# Mutating a helical minibinder against a bacterial N-acetyltransferase

Target N-acetyltransferase: MNGYKLRSATNADSDAIKELVFAVLREYRLQPDPDGTDSDLRDIETNYLRSGGCFDVLVDSCGAIVGTVGLYPIDSATCELRKMYLSRQVRGRGQGRWLLEHALARAKEIGFQRIVLETASVLKEAIVLYTRYGFRPYQAPHLSHRCDGAYILALF

Starting minibinder, 68 residues: RLTREERIAAARGRLLRFAAIRLRVIDELGREKDLSDPEDRREYESFAAESYRHIGISRSALLELIAQ

Structure prediction before any mutation:
């Protein structure tokens, strides 16, 4: 937390965001999918900001992007938590908790009634964190190819 | 406390507002992209398909929930 801050992303951040997201995916032996699952990162402003969601980045004291989190509007009442990642150097210092708490607050501020996410079981730290905040497993009709679980939280 | 009719009207309003936002963004994106360029065309088509899917899914789920 000391020397870190959250700010909204713009499309100027797209390359740095992709670099972080793809590095984390490869670290966990998950395949980046820039033309499919990860194509939303090419135009963060259209896919997140203009569409009624948000996309925030965690920056260090040098201005480097070290974390990401997006709220994608699924429908009028539901957002999906997407692209919640931290660079390796900042994990284990409470930044994941902080990032999740921020995302939940933002979802409530925007007016979503619930938040969903899909995740891979290899992201064990994230799953522990989601469970502690009251996310519950739910049966998603279709999971993305690199995900094996879906979770839901009522915000009100 | 809202009546059943007021809850349905509010939910319908939220659905229509969501659909209007997504349709506007689809239209704006179609004006911004060069659809003869394969990358731009792919981005536009992917966004439009995703948006129509969410509008359809969201509307059906919301209406089904209200019908309870």
């Amino acid at each position: 937390m000391n020397g870190y801050k959250l700010r909204s992303a713009t499309n100027a951040d797209s390359d740095a965001i992709k670099e972080l997201v793809f590095a984390v995916l490869r670290e966990y032996r998950l395949q980046p999918d820039p033309d499919g699952t990860d194509s939303d990162l090419r135009d963060i402003e259209t896919n997140y900001l203009r569409s009624g969601g948000c996309f925030d980045v965690l920056v260090d004291s040098c201005g480097a992007i070290v974390g990401t989190v997006g709220l994608y509007p699924i429908d009028s009442a539901t957002c999906e938590l997407r692209k919640m990642y931290l660079s390796r150097q900042v994990r284990g210092r409470g930044q994941g908790r902080w990032l999740l708490e921020h995302a939940l607050a933002r979802a409530k501020e925007i007016g979503f009634q619930r938040i969903v996410l899909e995740t891979a079981s290899v992201l064990k730290e994230a799953i522990v964190l989601y469970t502690r905040y009251g996310f519950r497993p739910y049966q998603a009709p279709h999971l993305s190819h690199r995900c094996d679980g879906a979770y839901i939280l009522a915000l009100f | 406390r809202l009546t059943r009719e007021e809850r349905i009207a509010a939910a319908r309003g939220r659905l229509l507002r969501f659909a209007a936002i997504r349709l506007r963004v689809i239209d704006e994106l179609g004006r911004e992209k060069d659809l003869s360029d394969p990358e731009d065309r792919r981005e536009y088509e992917s966004f439009a398909a995703e948006s129509y899917r969410h509008i359809g899914i969201s509307r059906s789920a919301l209406l089904e929930l209200i019908a309870q």

The site comprised a target helix carrying Thr46, Asn47, Arg50 and Ser51, a strand from Tyr72 to Asp75, and the loop residue Ser76. On binder helix 1, Phe18 lay against the strand and loop, while Ile21, Arg22, Val25 and Leu29 followed the target helix and Glu32 paired with target Arg50. On binder helix 2, Phe47 rested on the target helix and His54 on target Ile74.

All structures and outcomes below were computed, and none was verified by measurement.

## Helix 2 beside the strand

Ile57Thr, set against the starting design, was predicted to bind better. Binder Ile57 had made no lasting target contact, whereas threonine grazed target Asp75. Nearby, binder Ser58 gained a hydrogen bond to the backbone of target Ser76. Binder Arg22 gained one to the backbone of target Pro73, and binder Arg14 settled against target Gln113, although Phe18 and Phe47 lost some packing. A small polar side chain may suit the neighbourhood of an aspartate better than isoleucine does. Thr57 was carried forward.

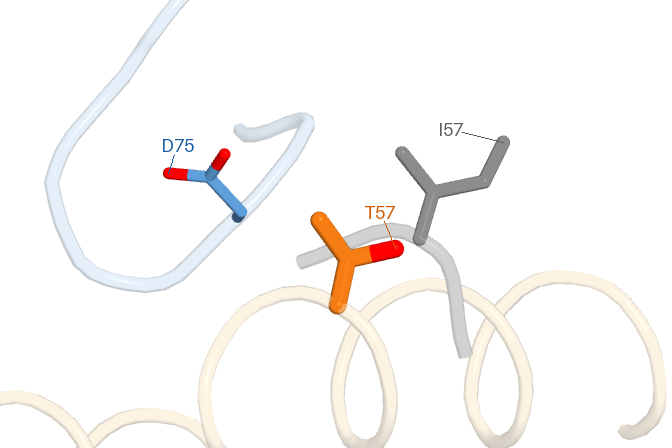
Ile57Thr beside target Asp75, with the old side chain in gray, the new one in orange and target residues in blue. Here and below, any dashes link polar atoms that lie close in one sampled model; the discussion ignores those that don't recur across predictions.

## The middle of helix 1

Benchmarked against the best design so far, Ile21Asp ranked far lower for predicted binding. Binder Ile21 had rested on target Ser51, but aspartate found no steady partner. Binder Arg14 also left target Gln113, and a new salt bridge from binder Lys33 to target Asp43 did not compensate. The likely cost was the loss of a nonpolar packing surface, and Ile21 stayed.

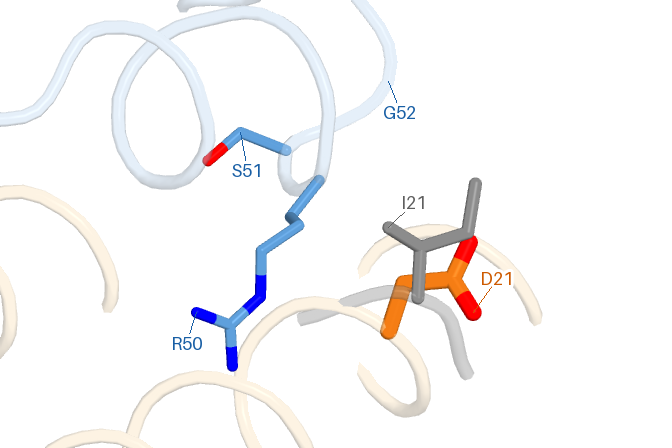
Ile21Asp with target Arg50, Ser51 and Gly52.

The binder was next changed by Phe18Glu/Arg22Leu/Ser58Thr, and a large predicted impairment followed. The original residues had held target Pro73, Asp75 and Ser76. The variant docked differently, with Glu18 skimming target Asp148 to Ala150, Leu22 against target Pro137 and Thr58 hydrogen-bonded to target Gln139. No single mutation could be blamed, and none was kept.

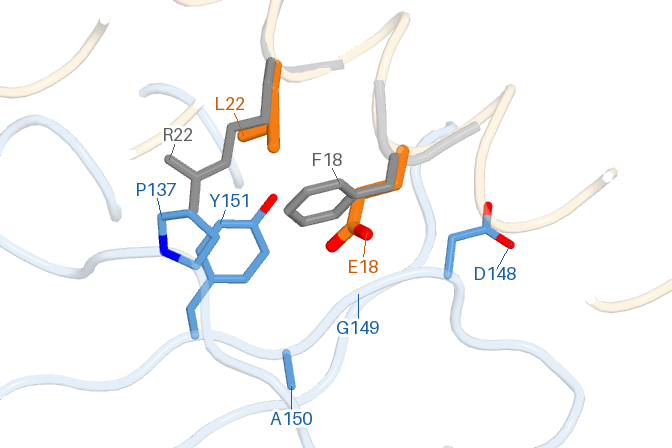
Phe18Glu and Arg22Leu near target Pro137 and Asp148 to Tyr151, with the old binder laid onto the new pose.

Phe18Ala versus the best design so far was roughly a tie in modelled binding. The ring had covered target Pro73, Asp75 and Ser76, while alanine reached only Ser76. Binder His54 took up packing on Pro73 and Asp75 while losing its hydrogen bond to the target Ile74 backbone, a rearrangement that may have offset the missing ring. Phe18 was retained.

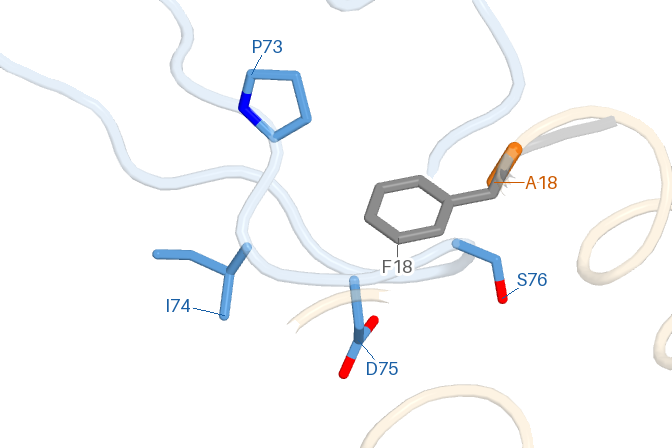
Phe18Ala with target Pro73 to Ser76.

## Along the target helix

Given Glu43Gln, predicted binding stayed about level. Both side chains only brushed target Arg42 from helix 2, and binder Glu39 formed a salt bridge with that arginine in the variant. The charge at position 43 seemed dispensable, perhaps because a neighbour could supply it. The mutation was not adopted.

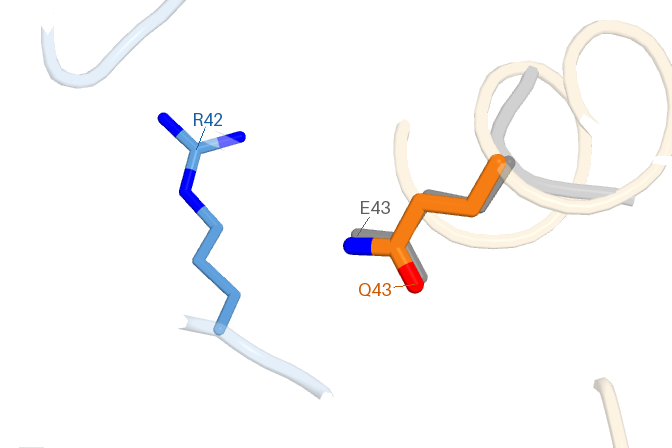
Glu43Gln beside target Arg42.

Ile21Thr, set against the best design so far, was predicted to be far worse. Isoleucine had packed against target Ser51, but the variant could not be placed reliably, so its contacts were unknown. Together with the aspartate result, this suggested that position 21 needed a larger, nonpolar side chain.

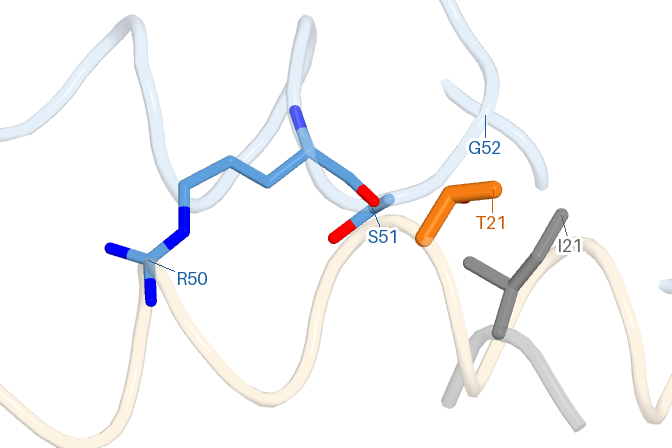
Ile21Thr laid onto the earlier design's pose, near target Arg50, Ser51 and Gly52.

## Helix 1 at the target loops

Compared with the best design so far, Arg14Leu ranked far lower for computed binding. Binder Arg14 had lain against target Ser76 and Gln113, and with leucine no trustworthy pose emerged. A shorter, wholly nonpolar side chain probably suited these polar loops poorly.

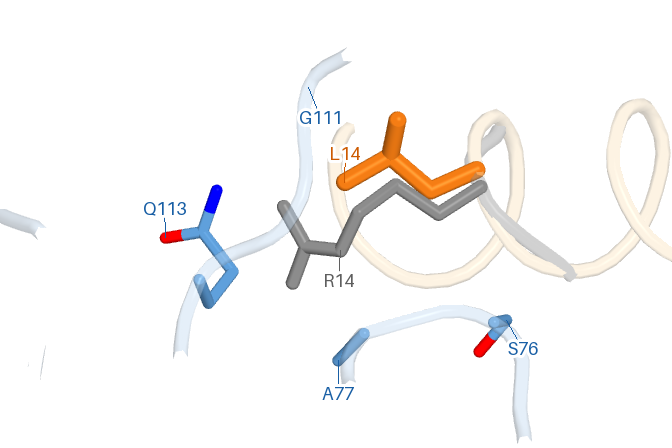
Arg14Leu laid onto the earlier design's pose, near target Ser76, Ala77, Gly111 and Gln113.

The same position was changed by Arg14Lys, and predicted binding was impaired. Lysine kept the packing on target Ser76 and added a backbone hydrogen bond to it, but missed Gln113. Other contacts shifted both ways: binder Glu50 gained a salt bridge to target Arg82, for instance, while binder His54 lost its bond to target Ile74. Positive charge alone appeared insufficient, and arginine's reach and flat guanidinium group may have mattered. Arg14 stayed.

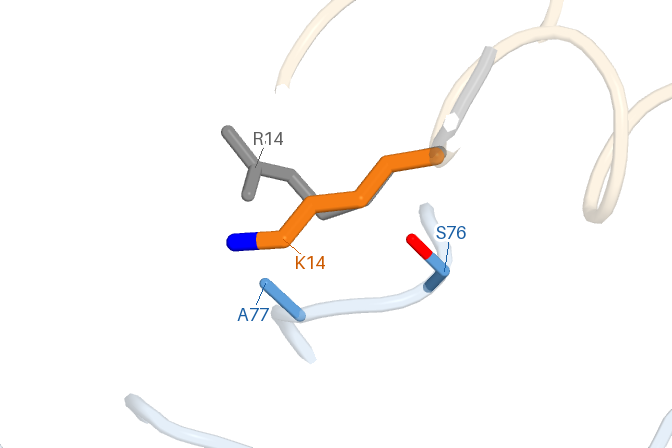
Arg14Lys near target Ser76 and Ala77, with the old binder laid onto the new pose.

## The strand from Tyr72 to Asp75

His54Gln versus the best design so far gave the predicted advantage to the variant. Histidine had packed against target Ile74 and hydrogen-bonded to its backbone. Glutamine kept both contacts and also bonded to the backbone of target Pro73, which binder Arg22 released. Its flexible amide, both donor and acceptor, probably matched the strand's backbone better than a rigid ring. Gln54 was carried forward.

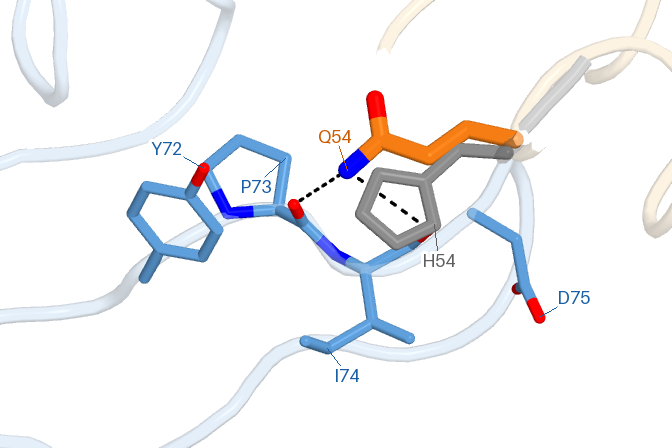
His54Gln with target Tyr72 to Asp75.

With Phe18Val, modelled binding dropped sharply. Phenylalanine had covered target Asp75 and Ser76, whereas valine touched only Ser76. The binder also lost contacts from Arg14 to target Gln113, Glu50 to target Tyr72 and Gln54 to the target Ile74 backbone. Size alone could not explain this, since alanine had been tolerated. Valine's branching close to the backbone, or the absence of His54 to compensate, may have made the difference.

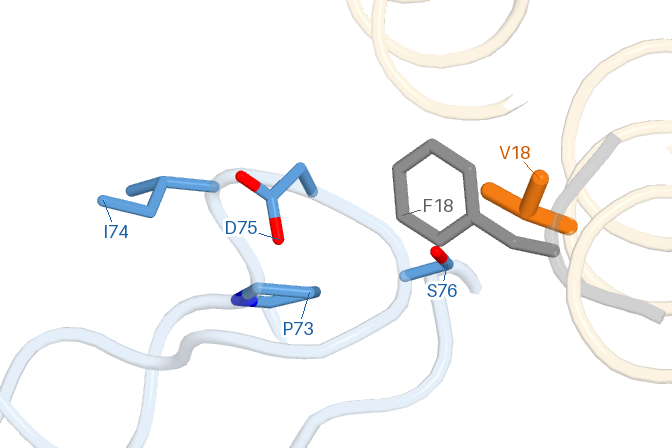
Phe18Val with target Pro73 to Ser76.

## Around target Arg50

Leu15Ile/Glu28Arg/Leu29Ile, set against the best design so far, came out far worse in prediction. Position 15 still grazed target Ser76, and position 29 still rested on target Thr46. Binder Arg28, however, replaced a salt bridge to target Arg50 with a close like charge, and the bridge from binder Glu32 vanished too. Repulsion was the likeliest cause, although Glu28Arg was never tested alone. All three were dropped.

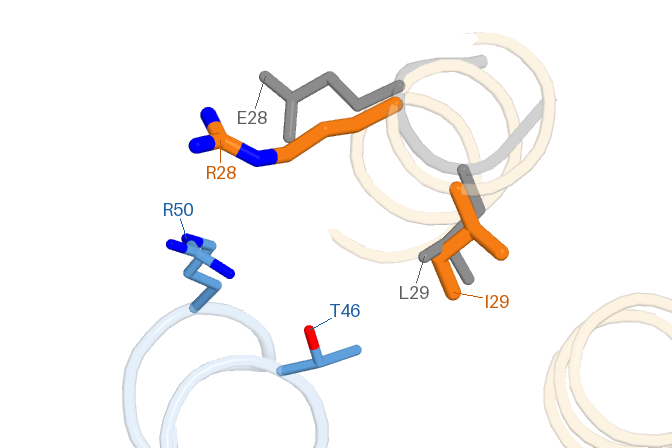
Glu28Arg and Leu29Ile with target Thr46 and Arg50.

Benchmarked against the best design so far, Val25Thr/Glu50Arg/Leu63Glu ranked higher for predicted binding. Thr25 kept valine's packing on target Arg50 and added a hydrogen bond to its backbone, as a similar shape bearing a hydroxyl can. Binder Glu50 had packed against and bonded to target Tyr72, while the longer arginine bonded to both Tyr72 and target Asn47. Position 63 had no steady contact before or after.

Elsewhere, binder Ile21 gained target Gly52, and binder Arg22 packed against target Ser51 and bonded to its backbone, while binder Leu29 left target Thr46. The added hydrogen bonds plausibly helped, but the credit could not be divided. All three mutations were carried forward.

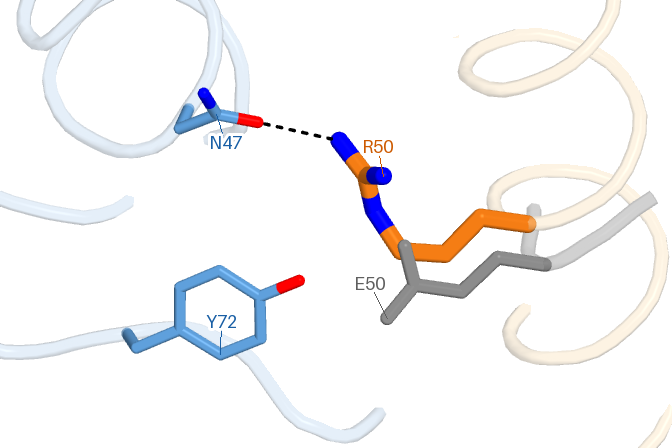
Binder Glu50Arg with target Asn47 and Tyr72.

## The strand and the Ser76 loop

The binder was changed by Phe18Trp, and a large loss of predicted binding followed. Tryptophan kept phenylalanine's packing on target Asp75 and Ser76 and added Pro73. The contacts did not explain the loss, though the bulkier ring may have fitted awkwardly.

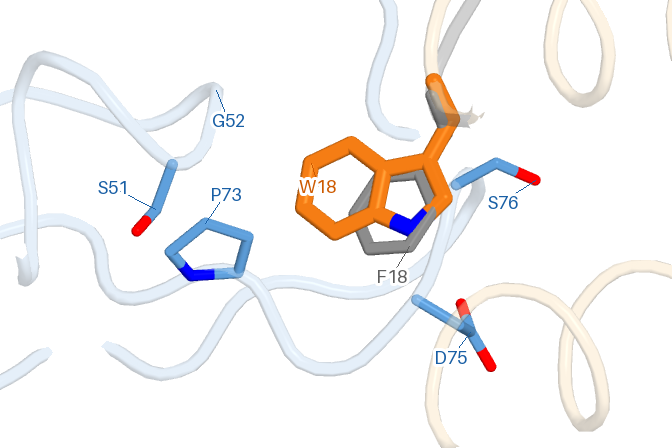
Phe18Trp with target Ser51, Gly52, Pro73, Asp75 and Ser76.

Gln54Leu versus the best design so far left the computed advantage with the existing design. Leucine still lay against target Ile74, but its side chain could not hydrogen-bond to the backbone there or at Pro73. Binder Arg50 shifted from target Asn47 toward Pro73, and binder Thr57 lost target Asp75. The comparisons with both histidine and leucine suggested that glutamine's value lay in its bonds to the strand backbone.

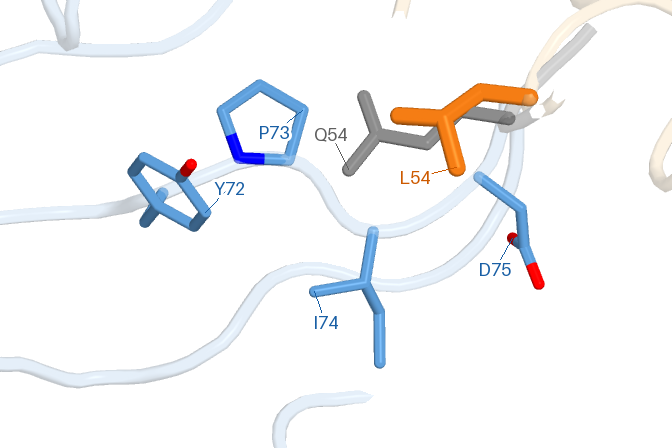
Gln54Leu with target Tyr72 to Asp75.

Given Phe18Thr, expected binding fell steeply. Threonine kept target Ser76 but lost Asp75, and binder Arg22 lost its bond to the target Ser51 backbone, despite some new packing elsewhere. Threonine branches close to the backbone as valine does, a shape that helices tend to disfavor, which may explain their similar outcomes. Phe18 stayed.

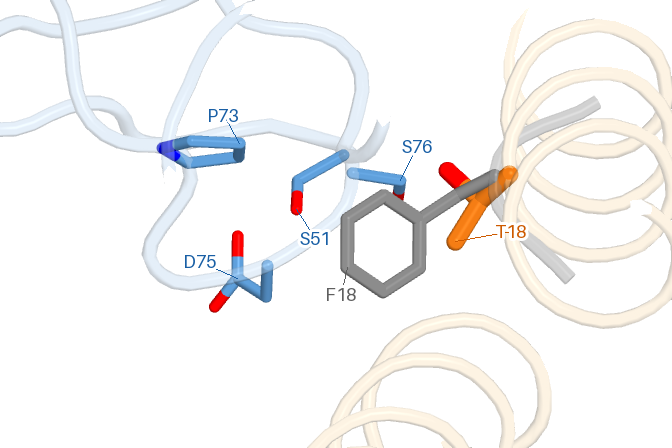
Phe18Thr with target Ser51, Pro73, Asp75 and Ser76.

## Around target Thr46

Phe47Thr, set against the best design so far, was modelled as far worse. The ring on helix 2 had spanned target Thr46 and Ser51, while threonine scarcely reached Thr46. Binder Gln54 also lost its bond to the target Ile74 backbone. A broad nonpolar face probably helped to seat helix 2.

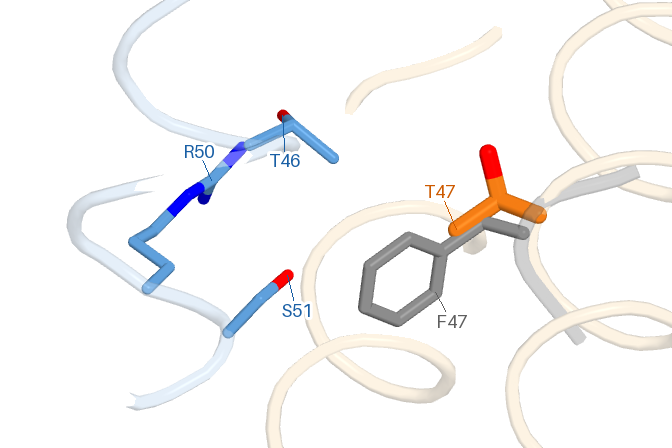
Phe47Thr with target Thr46, Arg50 and Ser51.

Compared with the best design so far, Glu32Arg ranked far lower for predicted binding. Glutamate had formed a salt bridge with target Arg50. Arginine instead paired with target Asp43 and hydrogen-bonded to target Thr46, but brought positive charge close to target Arg50. The new contacts apparently could not repay the swap of attraction for repulsion, and Glu32 stayed.

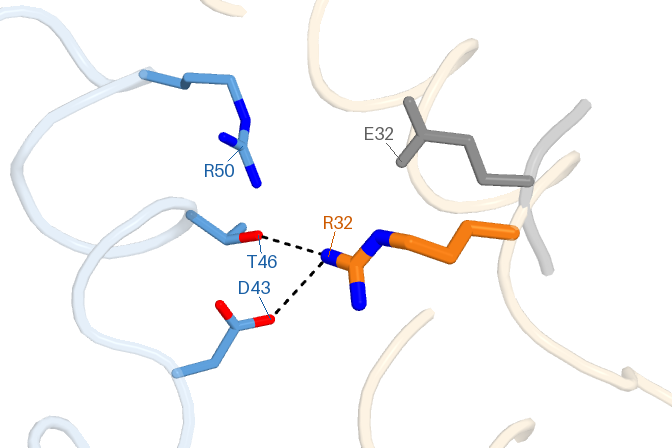
Glu32Arg with target Asp43, Thr46 and Arg50.

The binder was changed by Phe47Arg, and predicted binding was greatly impaired. Phenylalanine had covered target Thr46 and Ser51, but the variant had no dependable pose from which to read contacts. As with threonine, losing the aromatic face was a plausible cause.

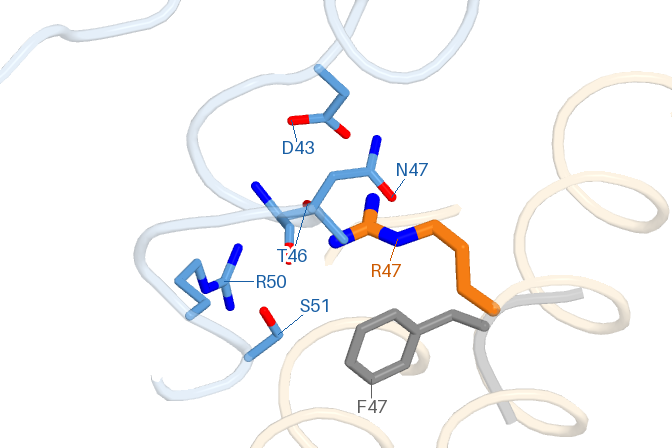
Phe47Arg laid onto the earlier design's pose, near target Asp43, Thr46, Asn47, Arg50 and Ser51.

## The whole interface

The best design overall carried Val25Thr/Glu50Arg/His54Gln/Ile57Thr/Leu63Glu. It was predicted to bind far better than the start, with a confidently modelled interface.

Final sequence: RLTREERIAAARGRLLRFAAIRLRTIDELGREKDLSDPEDRREYESFAARSYRQIGTSRSALEELIAQ

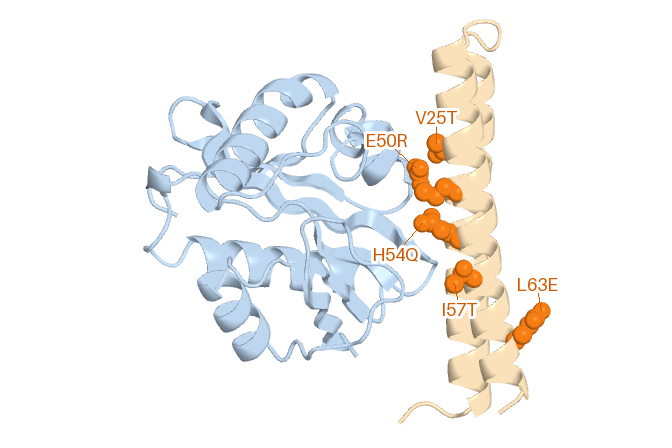
The final complex, with the target in pale blue, the binder in pale orange and side chains that differ from the start as orange spheres.

Against the target helix, the predictions favored nonpolar packing from binder Ile21 and Phe47, with acidic residues at binder positions 28 and 32 facing target Arg50. Along the strand and loops, they favored an amide at 54 to bond with the backbone, a small polar threonine at 57, arginine at 14 and phenylalanine at 18. Binder Arg22 and Ser58 supplied further bonds to the target backbone, though neither was varied alone. The hydrogen-bonding Thr25 and Arg50 of the binder were favored as part of a set with Glu63.

The predictions argued against positive charge near target Arg50, small polar residues at 21, shorter side chains at 14, leucine at 54 and loss of the ring at 47. At position 18 they disfavored valine, threonine and tryptophan, while alanine was tolerated in its one test, with His54 still present.